Q: The target is a YD repeat-containing protein from Flavobacterium, possibly a single domain of it, with this sequence: MNYKISNQTLFICDTYGNTGRRIADNVSFGTYDDAQKIFLVTSINGKVETRDINGNQIRTITENAIEARFSGTDLIIRKTDGRTEVRDRMGNLKRYL

The starting minibinder is: NFPGVENMTPDDQFAVLAPMMLEAMRLFKRLDNEPGKLSKAEKKAMTKRKNELLKQAQELRFAWDDARAAAGLGGGPSSQQRQRQQQQ

In silico complex, binder last:
Amino acid sequence: MNYKISNQTLFICDTYGNTGRRIADNVSFGTYDDAQKIFLVTSINGKVETRDINGNQIRTITENAIEARFSGTDLIIRKTDGRTEVRDRMGNLKRYL
Amino acid sequence: NFPGVENMTPDDQFAVLAPMMLEAMRLFKRLDNEPGKLSKAEKKAMTKRKNELLKQAQELRFAWDDARAAAGLGGGPSSQQRQRQQQQ
């Protein structure tokens, strides 16, 4: 599945880049896990959340973040204070790196 | 084009990104929380600066990801590369 961020809005798009469904607003970083069909979204205000392919929020993961990425079943989240959290998909803190 | 990106550690990248993201967050919160305390000109300038910072941060992230992929250090082509391709 393809996606893009245009003017801080995360969209699904087709293989030609044509804009499809809006997933989230006020996005600073976003990524997608095709195995689970979920988006991992970092908002401009620092909130990290997961959303489904229809744009519905599944879960708030953490706050005060600037970036969040998948690593297997884990979430790797860089916080505003410089620390890196490893969390599961439910948002439970596993460890700091 | 961002010279030297291929030699940056994750901590080096954070040192560049974090000030940009923190300022964008600050501007966003002022625009969202106190819009009535800002003139039209102030709102326009703050919005423009916020958007510039977020765009620059995104371009840096893409540049770091492209350099990593070219060096064979990361995963293959990613959704981030598709994002960059589609944000022209």

A: Every structure here is a prediction, and every change in binding is a computer model's judgment of that structure, not a measurement.

Q: The first round changes the binder's Pro77 to Ala. The proline lies in the C-terminal tail and has no lasting contact with the target. What happens?

A: The mutation is predicted to be neutral, so the starting design remains the baseline. The binder settles a little differently, but alanine finds no partner either. The backbone restraint that proline provides seems unimportant here.

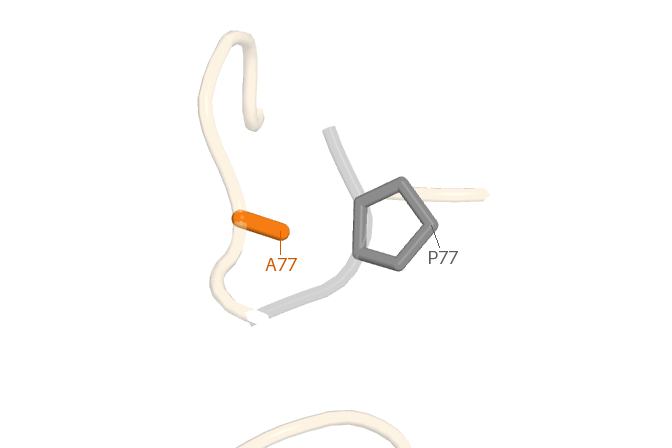
Pro77 to Ala, with no target residue near enough to draw; close-ups show the old side chain in gray, the new one in orange and target residues in blue. Here and below, any dashes link polar atoms that lie close in one sampled model; the description keeps to bonds found in a majority of the models.

Q: Further along the tail, Gln83 rests against the target's Tyr3 and hydrogen-bonds to the backbone of its Gly30. What does Gln83 to Trp do?

A: It is computed to make little difference and is not kept. Tryptophan lies against the target's Tyr16 and Gly17 instead, while the binder's Gln81 reaches target Asn2. The tail appears to trade one resting place for an equivalent one.

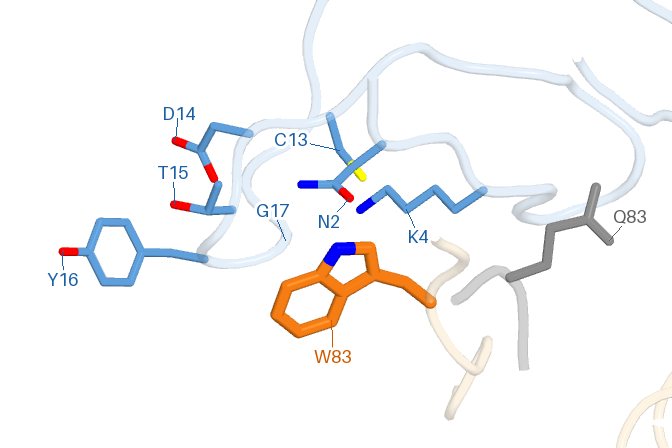
Gln83 to Trp, with target residues including Tyr16 and Gly17.

Q: In the binder's first helix, Phe28 sits against the target's Asn26, Ile44 and Asn45. How does Phe28 to Gly fare?

A: It is predicted to be severely damaging and is dropped. The binder can no longer be placed reliably, so there are no new contacts to describe. Glycine removes the ring that covers this patch and also tends to destabilize helices; either could contribute.

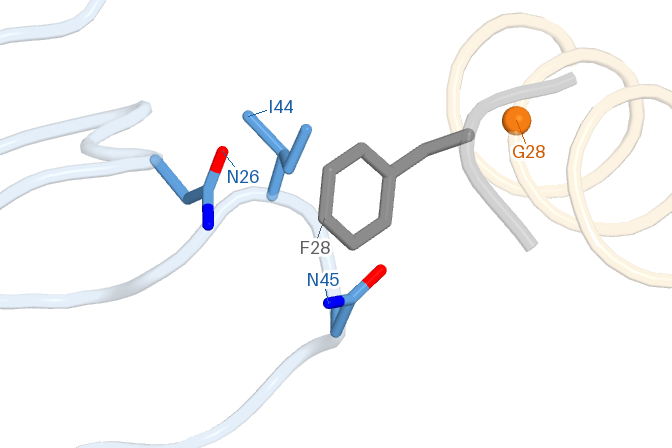
Phe28 to Gly, with target Asn26, Ile44 and Asn45.

Q: Ser79, in the binder's tail, only grazes the target's Tyr3. What about Ser79 to Gln?

A: No real change in binding is expected, and the baseline stands. Glutamine is longer and offers more hydrogen-bonding groups, but it forms no persistent contact.

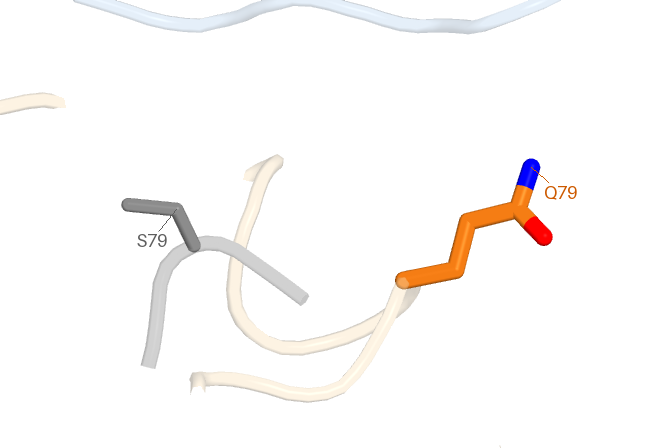
Ser79 to Gln, with the old binder overlaid on the new pose and no target residue within drawing range.

Q: Near the tail's tip, Gln87 hydrogen-bonds to the backbone of the target's Ile5. What follows from Gln87 to Asn?

A: This is predicted to be tolerated, with no advantage worth keeping. The shorter amide loses that bond and just brushes target Ser6. As the binder repositions, its Gln81 and Gln83 form backbone-to-backbone hydrogen bonds with target Tyr3, and its Arg82 leans on the same residue. These may offset the loss.

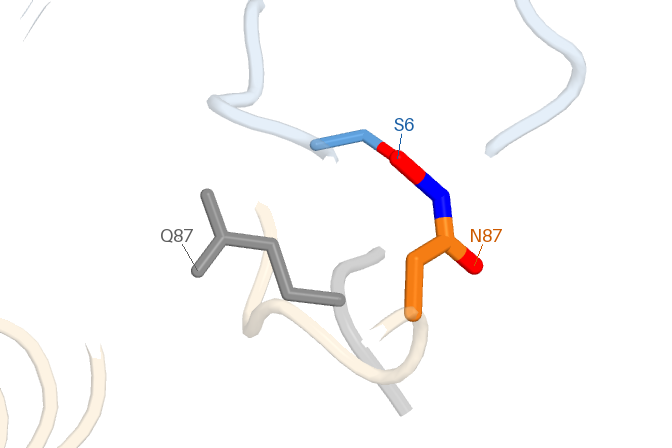
Gln87 to Asn beside target Ser6, with the old binder overlaid on the new pose.

Q: Gln87 to Val replaces the amide that bonds to target Ile5 with a branched, nonpolar group. What is the result?

A: It is computed to be neutral too, and is set aside. Valine holds no contact, the binder moves, and the same tail residues gather on target Tyr3. Backbone pairing needs no particular side chain at 87, which may explain why valine and asparagine behave alike.

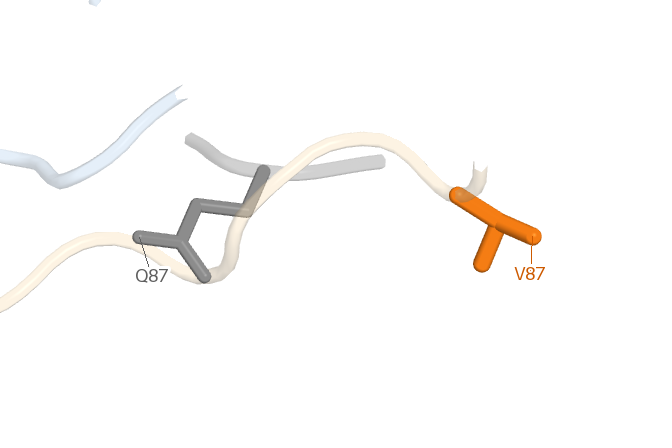
Gln87 to Val, with the old binder overlaid on the new pose and no target residue close enough to show.

Q: Back at binder Gln83, which contacts target Tyr3 and Gly30, how does Gln83 to Leu compare?

A: It is expected neither to help nor to hurt, so glutamine stays. Leucine lies against the target's Tyr3 and Lys4 but cannot make the side-chain hydrogen bond to Gly30. With amide, aromatic and aliphatic residues performing similarly, this position seems undemanding.

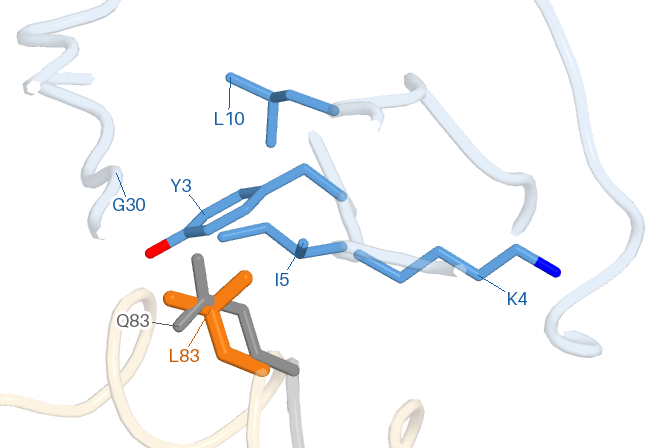
Gln83 to Leu, with target residues including Tyr3, Lys4 and Gly30.

Q: Ala18, in the first helix, makes glancing contact with the target's Ile66. What does Ala18 to Val bring?

A: Valine is predicted to be tolerated without benefit and is not adopted. It only skims target Ile66 and Thr80, and the salt bridge from binder Asp11 to target Arg78 disappears. The added bulk apparently creates little useful packing.

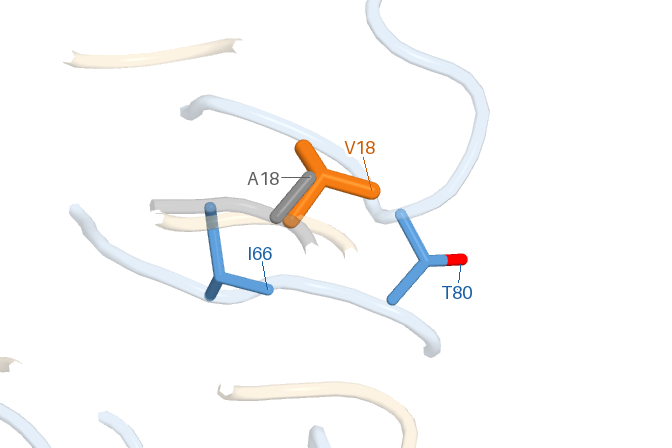
Ala18 to Val, with target Ile66 and Thr80.

Q: In the binder's second helix, Asn51 lightly touches the target's Gln8. What about Asn51 to Thr?

A: The computed effect is negligible, leaving the baseline unchanged. Threonine touches Gln8 just as lightly. The binder shifts: its Pro10 backbone gains a hydrogen bond to target Arg78 and its Leu54 meets target Ser28, while its Lys50 loses a hydrogen bond to Gln8. These changes plausibly cancel.

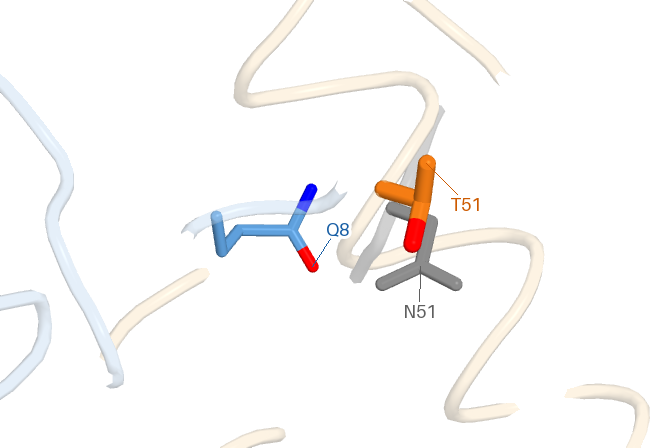
Asn51 to Thr, with target Gln8.

Q: Ala24, in the first helix, just reaches the target's Ile44. How does Ala24 to Ile turn out?

A: It is computed to be unfavorable and is discarded. Isoleucine still makes only marginal contact with Ile44, and the binder sits differently. Its Met25 gains target Gly46 and its Trp64 gains target Glu67 and Arg78, but its Asp11 loses the salt bridge to Arg78 and its Lys50 the hydrogen bond to Gln8. The larger residue may displace the helices without improving its own fit.

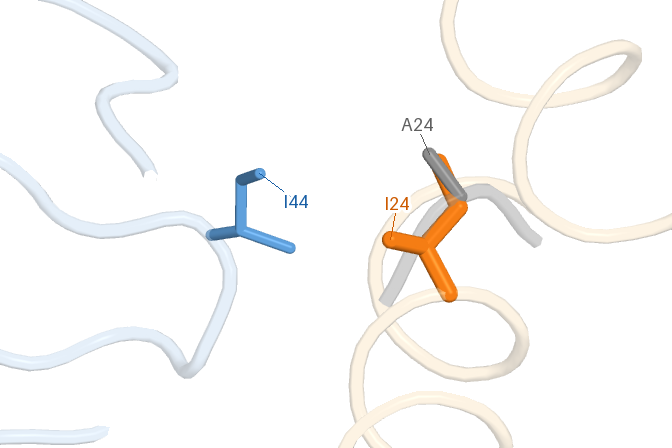
Ala24 to Ile, with target Ile44.

Q: Returning to binder Ser79 and its faint contact with target Tyr3, what does Ser79 to Met do?

A: Binding is predicted to stay about level, and serine is retained. Methionine, like glutamine, has no stable partner, suggesting that this position contributes little whether polar or greasy.

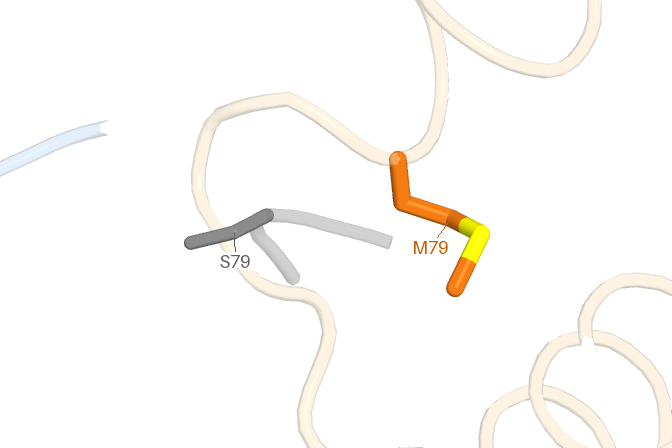
Ser79 to Met, with the old binder overlaid on the new pose and no target residue near enough to appear.

Q: Met25, in the first helix, lies against the target's Ile66 and Thr80. What is the outcome of Met25 to Glu?

A: It is expected to hurt badly and is rejected. No trustworthy bound arrangement emerges. A likely reason is that methionine covers a largely nonpolar surface, where a carboxylate would have to shed water with no positive partner in return.

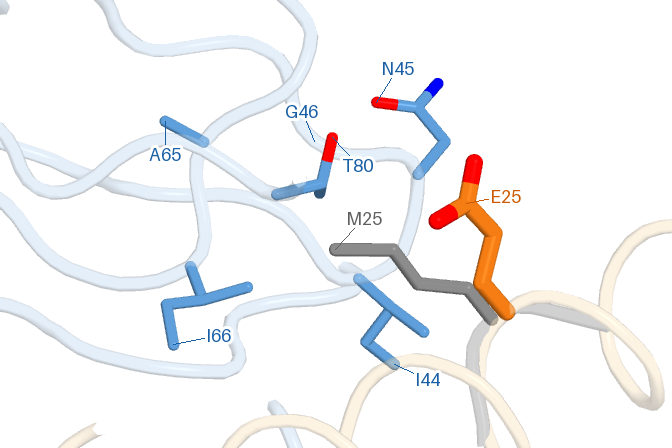
Met25 to Glu, with the variant overlaid on the earlier design's pose and target residues including Ile44, Ile66 and Thr80.

Q: Asp11, early in the first helix, forms a salt bridge with the target's Arg78. What happens with Asp11 to Ala?

A: The mutation is predicted to be damaging, so aspartate stays. Alanine makes no lasting contact, and the binder shifts. The charge pair probably helps secure this end of the helix. However, the bridge also vanished with Ala18 to Val at no evident cost, so it may not be the whole explanation.

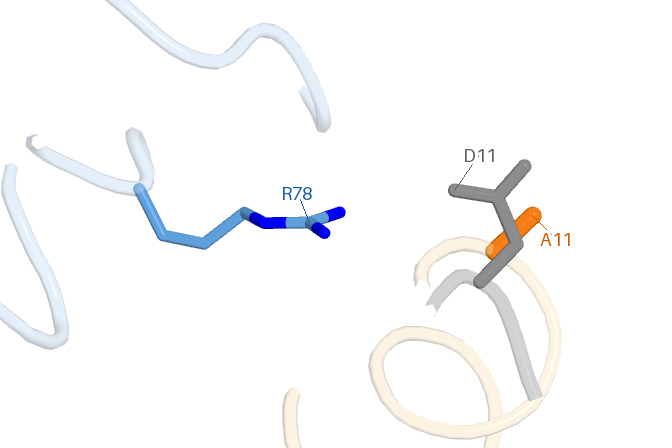
Asp11 to Ala, with target Arg78.

Q: What about Gln87 to Leu, again at the tail residue that bonds to the backbone of target Ile5?

A: This is computed to be neutral and is not carried forward. The binder adjusts its position, and leucine stays unengaged. All three replacements give up the Ile5 bond without a predicted penalty, so that bond looks dispensable.

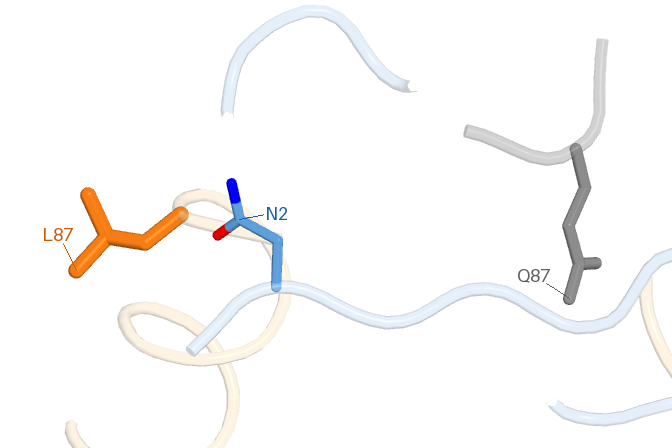
Gln87 to Leu, with target Asn2 and the old binder overlaid on the new pose.

Q: Arg61, in the second helix, hydrogen-bonds to the backbones of target Ser28 and Ile66, rests on Phe29 and forms a salt bridge with Glu67. How does Arg61 to Trp fare?

A: It is predicted to be advantageous and becomes the new baseline. Tryptophan lies against the target's Phe29, Glu67 and Arg69, and hydrogen-bonds to Glu67. The binder resettles, bringing its Leu17 and Met21 onto target Phe29 and its Met25 onto target Ile44, although its Phe28 leaves target Asn26. The broad indole ring probably covers this strand surface better while still offering a hydrogen-bond donor. That, and the nonpolar cluster around Phe29, may outweigh the lost salt bridge and backbone bonds.

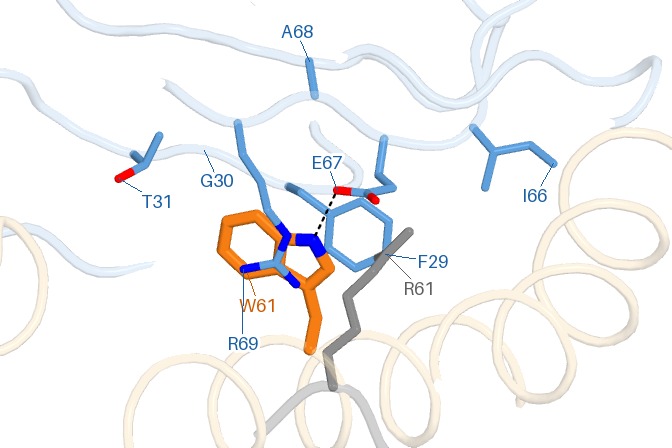
Arg61 to Trp, with target residues including Phe29, Glu67 and Arg69.

Q: In that baseline, Leu22 of the first helix contacts the target's Ile66 and Thr80. What does Leu22 to Lys do?

A: It is computed to be favorable and joins Trp61 in the baseline. Lysine keeps both contacts and adds a hydrogen bond to the backbone of Thr80. Binder Phe28 regains target Asn26, and binder Lys50 meets target Ile44 as binder Leu54 leaves it. Lysine's carbon chain can apparently do leucine's packing while its amino group reaches a backbone carbonyl.

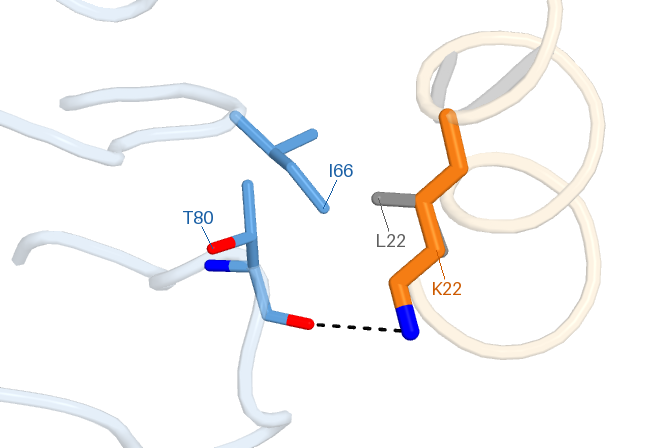
Leu22 to Lys, with target Ile66 and Thr80.

Q: Binder Trp61 now touches target Phe29, Thr31, Glu67 and Arg69, with a hydrogen bond to Glu67. What about Trp61 to Lys?

A: This is expected to hurt, and tryptophan is retained. Lysine forms a salt bridge with Glu67 and still touches Phe29, but misses Thr31 and Arg69. Elsewhere, the binder's Pro10, Leu17 and Met25 lose their respective contacts with target Arg78, Glu67 and Ile44, while its Lys29 and Leu54 pick up target Asn45 and Ile44. Both arginine and lysine pair with Glu67 yet trail tryptophan, suggesting that broad coverage matters more here than charge.

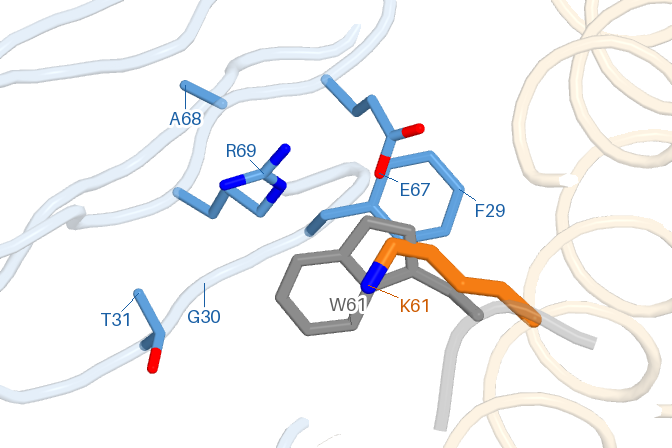
Trp61 to Lys, with target residues including Phe29, Thr31, Glu67 and Arg69.

Q: Gln58, in the second helix, hydrogen-bonds to the backbone of target Ser28 and lies against Phe29. What follows from Gln58 to Lys?

A: The mutation is predicted to be damaging and is not kept. Lysine turns to the target's Ile5, touching it and bonding to its backbone. Binder Pro10 loses its bond to target Arg78, and binder Met25 and Lys50 leave target Ile44, though Leu54 returns there. Glutamine's amide probably fits the strand edge beside Phe29 in a way that a bond to Ile5 cannot replace.

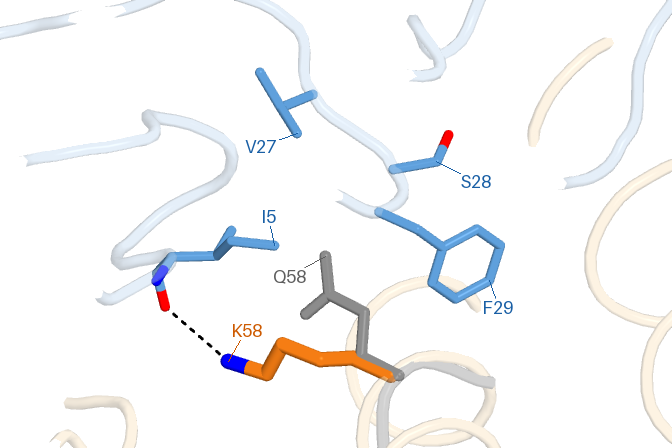
Gln58 to Lys, with target Ile5, Val27, Ser28 and Phe29.

Q: Which design is best overall?

A: The one carrying Arg61 to Trp and Leu22 to Lys. It is predicted to bind far better than the starting design, and its interface is modelled with confidence.

Its sequence is: NFPGVENMTPDDQFAVLAPMMKEAMRLFKRLDNEPGKLSKAEKKAMTKRKNELLKQAQELWFAWDDARAAAGLGGGPSSQQRQRQQQQ

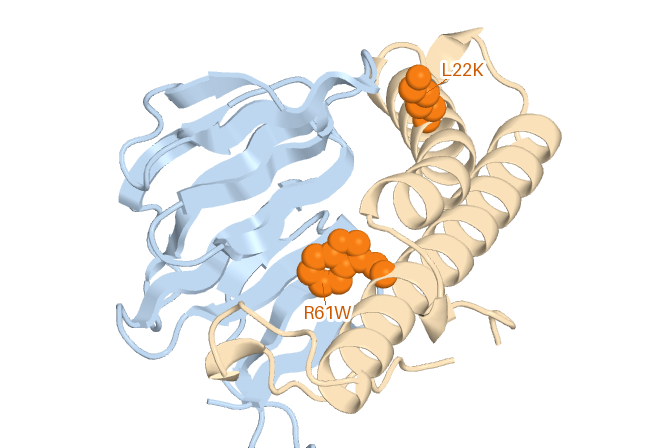
The whole final complex, with the target in pale blue, the binder in pale orange and the side chains that differ from the start as orange spheres.

Q: What does this target want from a binder?

A: The predictions favor an interface carried by the two helices. In the first, they favor a large nonpolar residue such as Phe28 over the target's Asn26, Ile44 and Asn45, and a flexible hydrophobic one such as Met25 against its Ile44 and Thr80. Lysine at 22 combines packing on target Ile66 with a bond to the Thr80 backbone, and an acidic residue at 11 pairs with target Arg78.

In the second helix, they favor tryptophan at 61, spanning target Phe29, Thr31, Glu67 and Arg69, and glutamine at 58, bonded to the backbone of target Ser28. The binder's Phe14, Leu17 and Met21 add nonpolar contacts and its Asp65 pairs with target Arg69, though none of these is tested by mutation.

The predictions argue most strongly against glycine at 28 or a negative charge at 25. They also disfavor isoleucine's bulk at 24, alanine at 11, lysine at 58, and a positive side chain in place of the ring at 61. The mutations at 18 and 51, and at tail positions 77, 79, 83 and 87, leave predicted binding about the same, even when the modelled contacts change.